# Fitting an antibody Fv to the sheet and helices of a sigma-70 protein

A protein surface that mixes oily and charged side chains poses an awkward problem: a binder has to cover the oily ones without stranding the charged ones away from water or a partner. The site here combines nonpolar and acidic residues on β-strands with an adjoining loop and some helix. The target is sigma-70, region 4, from Branchiibius hedensis, and the sequence may represent just one domain.

Target sequence: MVAAVSTYTAMVTRDGSLWFVDIPEVGIATQVRTLRDVDAMTTEAIALTLDVPPDTVTVHVLIDPGDSVRRHLQAAEQSRKESAEANARAASEVRAAARELAASGATLRDIGRVLNVSHQRAQQLVKG

Starting Fv: VH: QVQLVQSGSELKKPGASVKVSCKASGYNFTFSDMHWVRQAPGQGLEWMGWILVPFDKPTYADDFKGRFVFSLDTSVSTAYLQISSLKAEDTAVYYCARRGGHLSTLAYWGQGTLVTVSS VL: DIVMTQSPLSLPVTPGEPASISCKSSQSLYYSFLKKNSLAWYLQKPGQSPQLLIYWASNRASGVPDRFSGSGSGTDFTLKISRVEAEDVGVYYCKQNYGLPAFGQGTKLEIK

Computed backbone of the complex, before any changes:
């Protein structure tokens, strides 16, 4: 039978030149110099604190690199979202232009020239 | 600066429900936990349990398994305590509290919410 | 479950004199790996939320005056106030987080 395995959380934050590791389910904390050490150090700390075999411990590591870094990462994510929305709007307008030209009787070749796309792409925009 | 701002006092009849809110600011709410503490009139502090925010995972002290439910709305950085089938003995001040950043202790407290249950 | 027992439950003191509050746990609160005790002290002033005074049995929280000190290990812990001031009035709680968290009953400090 597989032994019972408990899953714990390591909430890791930057604390000066070290990484602070908070393990809320156990109510303990530790520190590491590099993130390379987090998994092993956290597993050892939990196993020793609870007096259980290390192979019964699973850890989910979450890293918050700090407010300033996180804000930069969040801003990048928001910018990517805005770019995707802008691209979707542009695609919608191009389809509308293609369909308006087609409704006025323009050929797919003429539509392709106006939109600077192939006639195959112009067909996709009109039909699709 | 960390702030925990709770909803206002409630006056309820036995059998009703109440939902106390705790709005957090000044930190990464989704990278945290929230504790709830009860204090009946003239009595000491009772730890009710906590919720681990990243996983929406509550843990209740034995005396609070049942009618007490912890929940979250992370879009507004808010934790909730819901108490159903209210009894007179549920009359108390309810505090939300957060562990101090890198510690296992409750360093930040809400102002408390008085829930009064009377016929 | 870990039971926390405080004494005294009521502590009248004269301003300027020392005060001492005991907290005993039914089990050791010592984490040998961390070399720390999972014991904190809180003060609840009249009409206010509790505030953290001491963590890991002996570390003062930020902004706490140095007249407050914590000591002890294992099952026996003490909070001392070297010179009581009027602003120290309130109820003092110990709390463990070794097992499922639990508070002591509280010690009401009053000025005589």
């Amino acid at each position: 039978m597989v032994a019972a395995v408990s899953t714990y959380t390591a909430m890791v934050t930057r604390d000066g030149s070290l990484w602070f590791v908070d393990i809320p389910e156990v109510g303990i904390a530790t520190q590491v110099r590099t993130l390379r050490d987090v998994d092993a150090m956290t597993t050892e700390a939990i196993a020793l604190t609870l007096d259980v075999p290390p192979d019964t411990v699973t850890v989910h590591v979450l890293i918050d690199p700090g407010d300033s870094v996180r804000r930069h990462l969040q801003a990048a994510e928001q910018s990517r979202k805005e770019s995707a929305e802008a691209n979707a709007r542009a695609a919608s307008e191009v389809r509308a232009a293609a369909r308006e030209l087609a409704a006025s009787g323009a050929t797919l070749r003429d539509i392709g020239r106006v939109l600077n796309v192939s006639h195959q792409r112009a067909q996709q925009l009109v039909k699709g | 600066q960390v702030q925990l701002v709770q909803s206002g006092s409630e006056l309820k009849k036995p059998g009703a429900s109440v939902k106390v809110s705790c709005k957090a600011s000044g930190y990464n709410f989704t990278f945290s936990d929230m504790h709830w503490v009860r204090q009946a009139p003239g009595q000491g502090l009772e730890w009710m349990g906590w919720i681990l925010v990243p996983f929406d995972k509550p843990t209740y002290a034995d005396d609070f398994k049942g009618r007490f439910v912890f929940s979250l709305d992370t879009s507004v950085s808010t934790a909730y305590l819901q108490i159903s089938s209210l009894k007179a003995e549920d009359t108390a001040v309810y505090y939300c509290a957060r562990r101090g950043g890198h510690l296992s202790t409750l360093a930040y407290w809400g102002q408390g919410t008085l829930v009064t249950v009377s016929s | 479950d870990i039971v926390m027992t405080q004494s005294p439950l009521s502590l009248p003191v004269t301003p300027g004199e020392p005060a001492s509050i005991s907290c005993k746990s039914s089990q050791s609160l010592y984490y040998s790996f961390l070399k720390k005790n999972s014991l904190a002290w809180y003060l609840q002033k009249p009409g206010q939320s509790p505030q953290l005074l001491i963590y890991w049995a002996s570390n003062r929280a930020s902004g706490v005056p140095d007249r407050f000190s914590g000591s002890g290990s294992g099952t026996d812990f003490t909070l001392k106030i070297s010179r009581v001031e009027a602003e120290d009035v309130g109820v003092y709680y110990c709390k463990q987080n070794y097992g499922l968290p639990a508070f002591g009953q509280g010690t009401k400090l009053e000025i005589k």

All the structures and binding outcomes here come from computation, not measurement. Numbering is sequential along each chain and follows no antibody scheme. Binder residues carry VH or VL, and unprefixed residues belong to the target. Each mutant is built on the incumbent, the best design so far, and compared with it.

## 1. VH H102R/VL L34H

This mutant is predicted to bind more tightly than the starting design. In CDR-H3, VH His102 hydrogen-bonds to Thr13 and rests against Phe20. Arginine keeps the Phe20 contact and trades the hydrogen bond for a salt bridge to Asp15, a natural job for a long, positive side chain.

In CDR-L1, VL Leu34 lies against Ile28. Histidine does too, and also packs against and hydrogen-bonds to the helical Thr49. Both changes make chemical sense, but their contributions cannot be separated. Both carry forward.

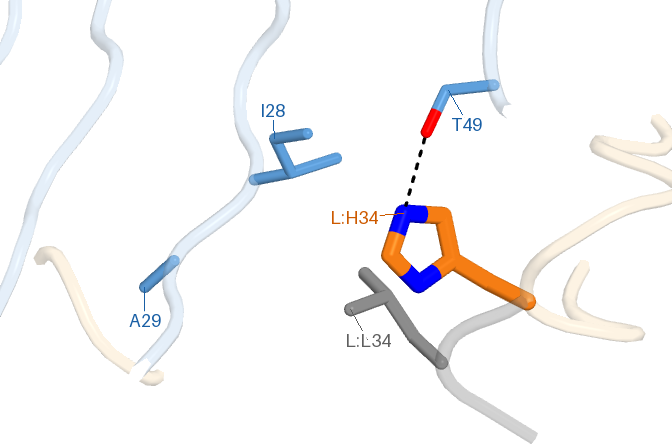
VL L34H beside Ile28, Ala29 and Thr49, with the old side chain gray, the new one orange and target residues blue. Here and below, any dashes link polar atoms that lie close in one sampled model; the discussion ignores those that don't recur across predictions.

## 2. VH G101P

Proline here is predicted to bind far more weakly. VH Gly101 in CDR-H3 only brushes Phe20, Asp22 and Ala29, yet the mutant finds no reliable docking position. Proline adds bulk, removes the backbone NH and restricts the loop, so crowding or an altered loop shape is a plausible cause. Glycine stays.

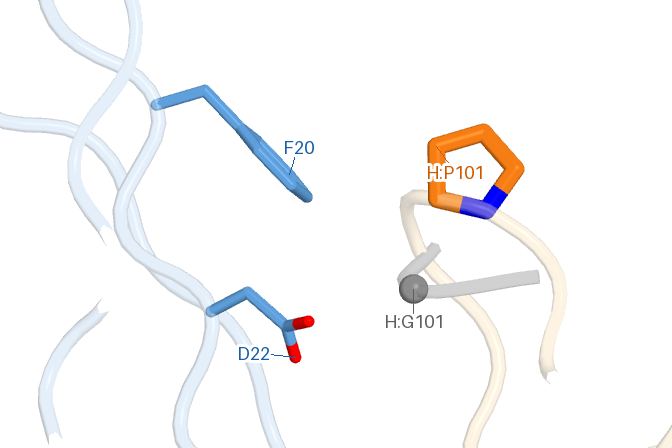
VH G101P near Phe20 and Asp22, with the mutant overlaid on the earlier pose.

## 3. VH F31M/G101E

The pair is predicted to bind much more weakly, and no trustworthy complex emerges. VH Phe31 in CDR-H1 covers the strand residues Met11, Leu62, Ile63 and Asp64. Methionine is still nonpolar but lacks that broad, rigid face. Glutamate at VH 101 would bring a negative charge near Asp22. Either could be responsible, and neither is kept.

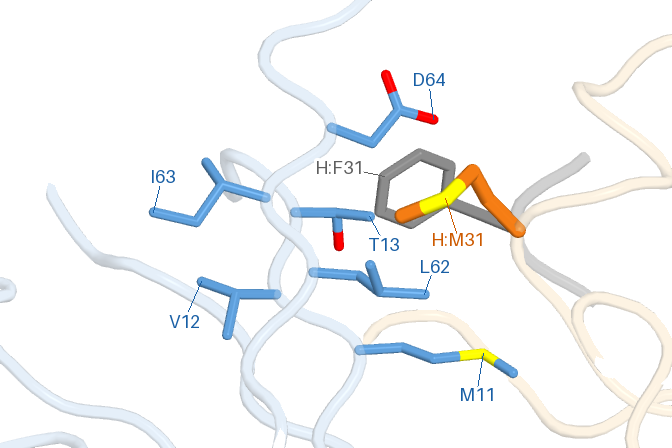
VH F31M with Met11, Val12, Thr13, Leu62, Ile63 and Asp64.

## 4. VH F31H

This mutant, too, is predicted to bind far more weakly. The modelling cannot place it with confidence, so there are no dependable new contacts to inspect. Histidine retains a flat ring, but a smaller and more polar one, which probably makes a poor cover for Met11, Leu62 and Ile63. The incumbent stands.

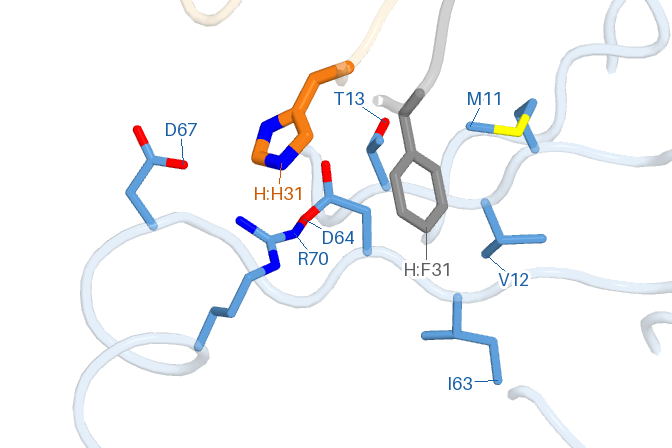
VH F31H with Met11, Val12, Thr13, Ile63, Asp64, Asp67 and Arg70.

## 5. VH F55I

Isoleucine is predicted to bind more tightly. VH Phe55 in CDR-H2 packs against Thr9, His60 and Leu62, whereas its replacement only grazes those residues and Glu25.

The new contacts appear elsewhere: VH Lys57 forms a salt bridge with Glu25, VH Leu52 packs against the same residue, and VL His34 reaches Ala29. Removing the large ring may let the neighbours settle into a better fit. This mutant becomes the incumbent.

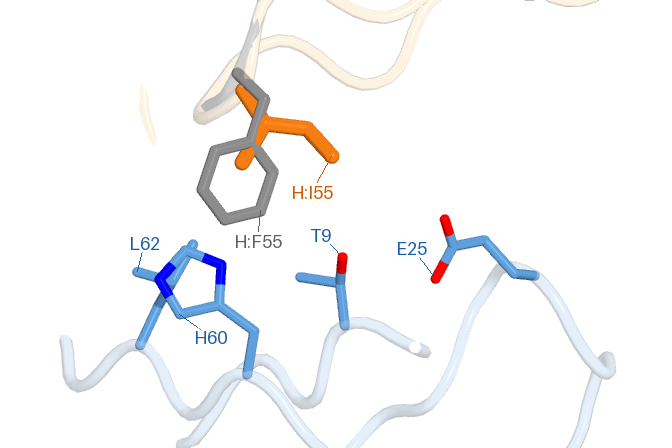
VH F55I among Thr9, Glu25, His60 and Leu62.

## 6. VH R102Q

With glutamine, the design is predicted to bind more weakly. The salt bridge from VH Arg102 to Asp15 disappears along with the packing on Phe20, and VH Gln102 makes no lasting contact with the target. A shorter, neutral side chain seems unable to do this job, so arginine remains.

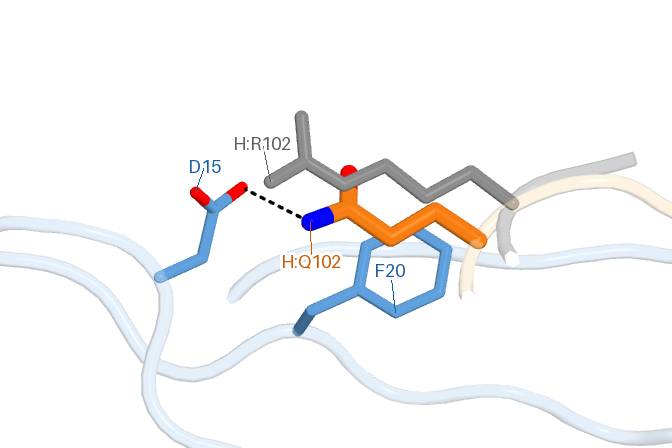
VH R102Q beside Asp15 and Phe20.

## 7. VH F31H/P54A

Together, these replacements are predicted to bind far more weakly, with no convincing pose. In the incumbent, VH Phe31 now also reaches Val12 and Thr13, while VH Pro54 in CDR-H2 lies against Met11 and Leu62. Both changes thus take nonpolar surface away from the same patch. Since VH F31H alone is already very costly in mutant 4, this says little about alanine. Both are discarded.

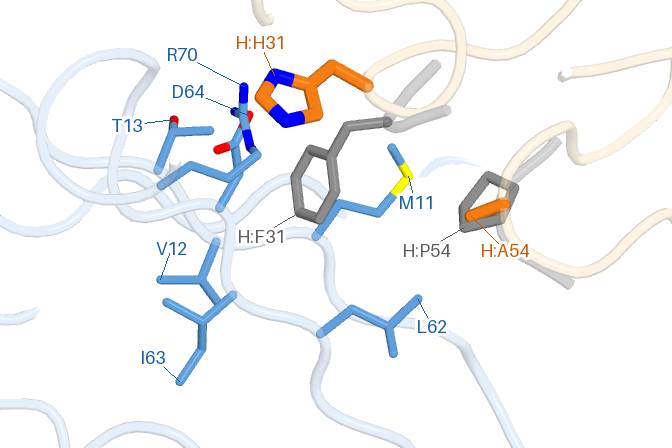
VH F31H/P54A overlaid on the earlier pose, with Met11, Val12, Thr13, Leu62, Ile63, Asp64 and Arg70.

## 8. VH R99S

The serine mutant is predicted to bind much more weakly. VH Arg99 in CDR-H3 pairs with Asp22 and leans on Pro24, but serine is short and uncharged and keeps no stable contact.

The effects spread. VH Pro54 loses Met11 and VL Tyr31 loses Ile28, while VH Leu103 picks up Gly27, Ile28 and Ala29. That new packing does not compensate, suggesting that the arginine helps position the whole interface. It stays.

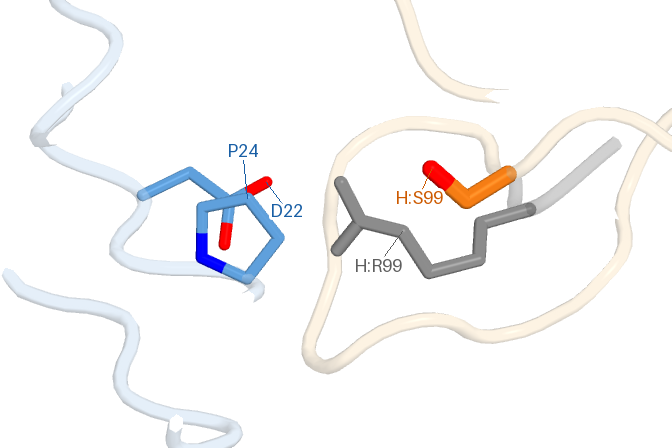
VH R99S next to Asp22 and Pro24.

## 9. VH P54Y/K57R

This CDR-H2 mutant is predicted to bind far more weakly and has no credible docking position. Tyrosine may be too large for the space VH Pro54 occupies against Met11 and Leu62, and it removes proline's backbone constraint. Arginine preserves the charge that VH Lys57 offers Glu25, but changes its geometry. The tyrosine looks the likelier cause, though neither is tested alone. The incumbent is unchanged.

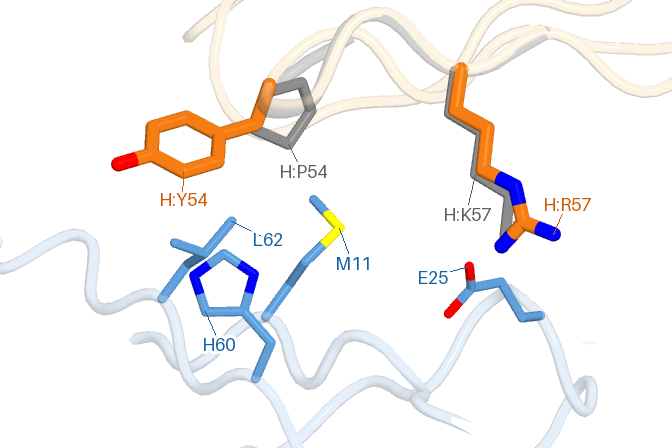
VH P54Y/K57R overlaid on the earlier pose, near Met11, Glu25, His60 and Leu62.

## 10. VH F31H

On the incumbent carrying VH Ile55, this replacement is again predicted to bind far more weakly. Phenylalanine spans Met11 to Thr13 and Leu62 to Asp64, while the histidine mutant cannot be placed reliably. The change in CDR-H2 apparently does not relieve the need for a nonpolar ring here, and VH Phe31 is retained.

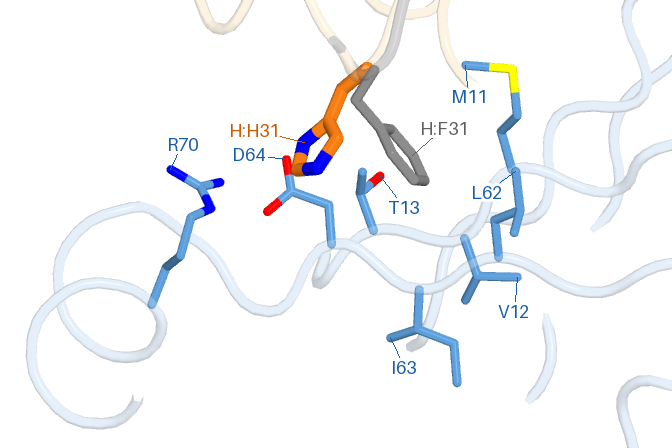
VH F31H overlaid on the earlier pose, with Met11, Val12, Thr13, Leu62, Ile63, Asp64 and Arg70.

## 11. VH R102K

Lysine is predicted to bind about as tightly as arginine. It preserves both the salt bridge to Asp15 and the packing against Phe20. Taken with the glutamine result, this suggests that the position needs a positive charge on a long chain, with no special need for a guanidinium group. With nothing gained, the incumbent keeps arginine.

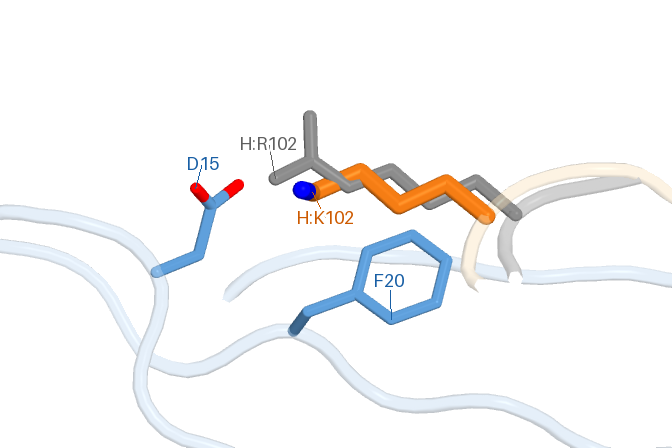
VH R102K beside Asp15 and Phe20.

## 12. VH L52M/R99K

These two replacements give a mutant predicted to bind much more weakly, with no dependable pose. VH Leu52 fits against Thr9, Pro24 and Glu25, and VH Arg99 engages Asp22 and Pro24. Both changes are conservative, but methionine loses leucine's branching, and lysine loses arginine's flat hydrogen-bonding head. The fit around Pro24 may be exacting, although the cost cannot be assigned to either change. Neither carries forward.

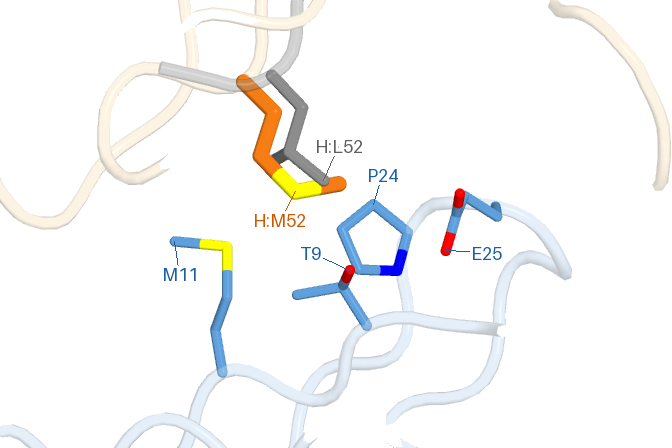
VH L52M with Thr9, Met11, Pro24 and Glu25.

## 13. VH F31D

Aspartate is predicted to bind far more weakly, and the complex again becomes uncertain. It removes the ring covering Met11, Val12, Leu62 and Ile63 and would place a negative charge near Asp64. Like histidine, it probably offers too little nonpolar surface for this patch. Phenylalanine stays.

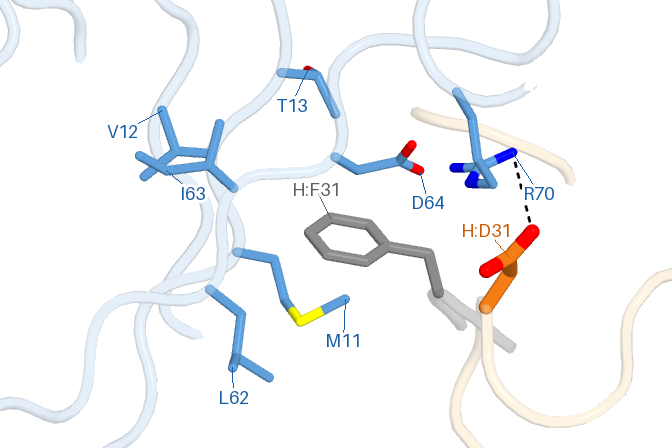
VH F31D with Met11, Val12, Thr13, Leu62, Ile63, Asp64 and Arg70.

## 14. VL Y31V

The valine mutant is predicted to bind more tightly. VL Tyr31 in CDR-L1 hydrogen-bonds to the Val26 backbone and packs against Ile28 and Thr49. Valine gives up the hydrogen bond and makes only glancing contact with the other two, while VL Phe33 gains packing on Ile28.

The smaller residue may give its neighbour room, though the contacts alone do not fully explain the gain. This mutant takes over as the incumbent.

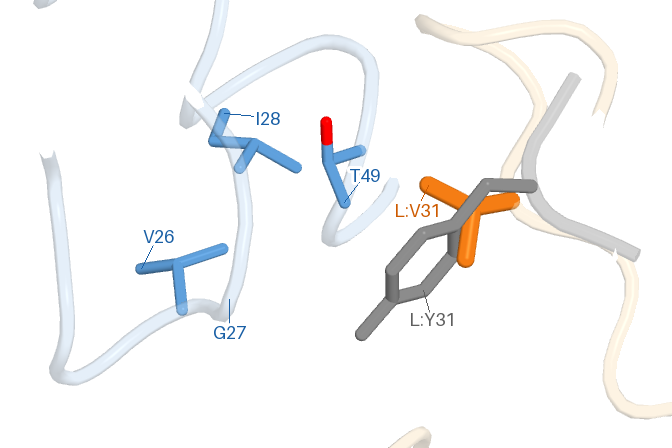
VL Y31V near Val26, Gly27, Ile28 and Thr49.

## 15. VH N28Y

Predicted binding is essentially unchanged. VH Asn28 in CDR-H1 hydrogen-bonds to Asp64, whereas tyrosine packs against Asp64 and the helical Arg70. One kind of contact seems to substitute for the other, and the incumbent retains asparagine.

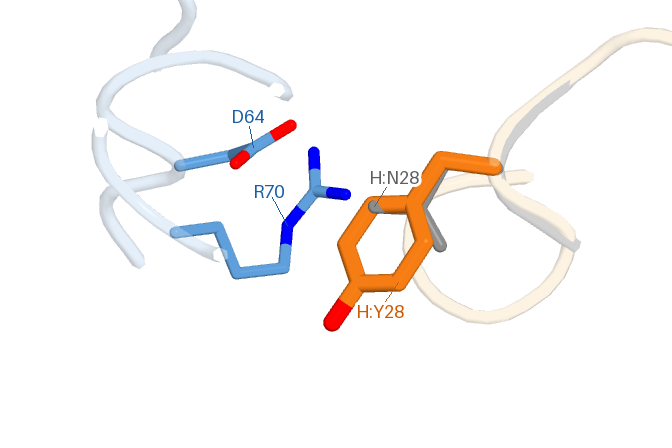
VH N28Y beside Asp64 and Arg70.

## 16. VH F31H/P54A

On the incumbent carrying VL Val31, this pair is predicted to bind far more weakly. The Fv adopts a different pose, in which both positions leave the patch around Met11 and Leu62. VH His31 hydrogen-bonds to the backbones of Val26, Gly27 and Ala29 and to Thr49, and packs against Gly27, Ile28 and Thr49. VH Ala54 meets Ala45.

These attractive-looking contacts belong to a poorer complex overall, consistent with the loss of an anchor for the original orientation. The incumbent holds.

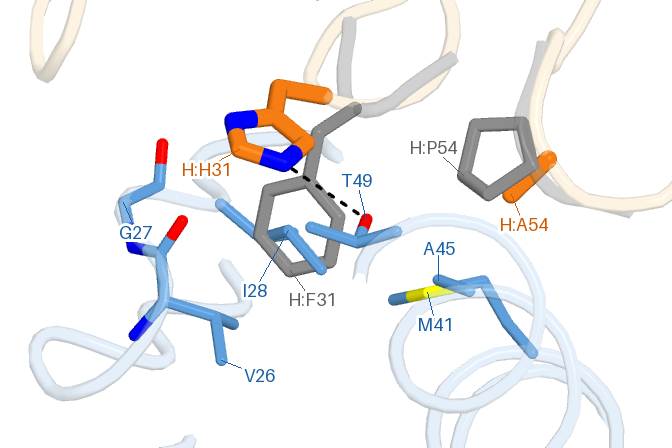
VH F31H/P54A with the old binder overlaid on the new pose, showing Val26, Gly27, Ile28, Met41, Ala45 and Thr49.

## What this target asks of a binder

The best design is mutant 14, which carries VH F55I/H102R and VL Y31V/L34H. It is predicted to bind far more tightly than the starting Fv, with moderate confidence in the modelled interface.

Final Fv: VH: QVQLVQSGSELKKPGASVKVSCKASGYNFTFSDMHWVRQAPGQGLEWMGWILVPIDKPTYADDFKGRFVFSLDTSVSTAYLQISSLKAEDTAVYYCARRGGRLSTLAYWGQGTLVTVSS VL: DIVMTQSPLSLPVTPGEPASISCKSSQSLYVSFHKKNSLAWYLQKPGQSPQLLIYWASNRASGVPDRFSGSGSGTDFTLKISRVEAEDVGVYYCKQNYGLPAFGQGTKLEIK

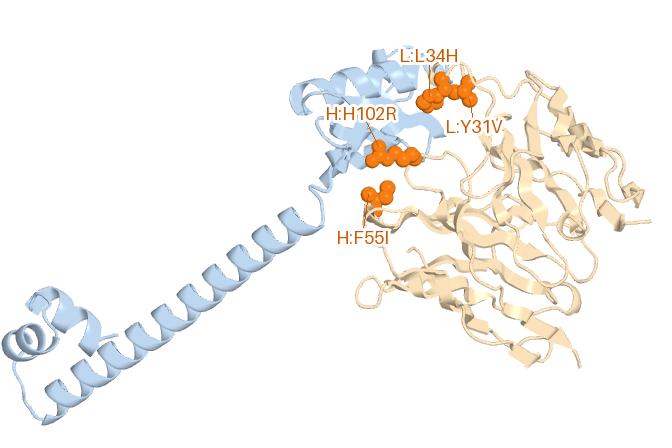
The whole final complex, with the target pale blue, the binder pale orange and side chains that differ from the start as orange spheres.

The predictions favor a broad, nonpolar ring at VH 31, covering the strands around Met11 and Leu62, with VH Pro54 alongside. They also favor positive partners for the acidic residues: VH Arg99 for Asp22, arginine or lysine at VH 102 for Asp15, and VH Lys57 for Glu25, though that last pairing is never tested alone.

In the final model, VH Trp50 and VH Leu52 cover Pro24 and Glu25, and VL Phe33 packs against Ile28, Thr30 and Ala45. VL His34 lies on Ile28 and Ala29, with its hydrogen bond now going to the Ala29 backbone. VH 28 accepts either asparagine or tyrosine.

At VH 55 and VL 31, the predictions prefer smaller, branched side chains to the original aromatics, even though they make less contact themselves. They argue against polar residues at VH 31, proline in place of VH Gly101, and removing the positive charge at VH 99 or VH 102.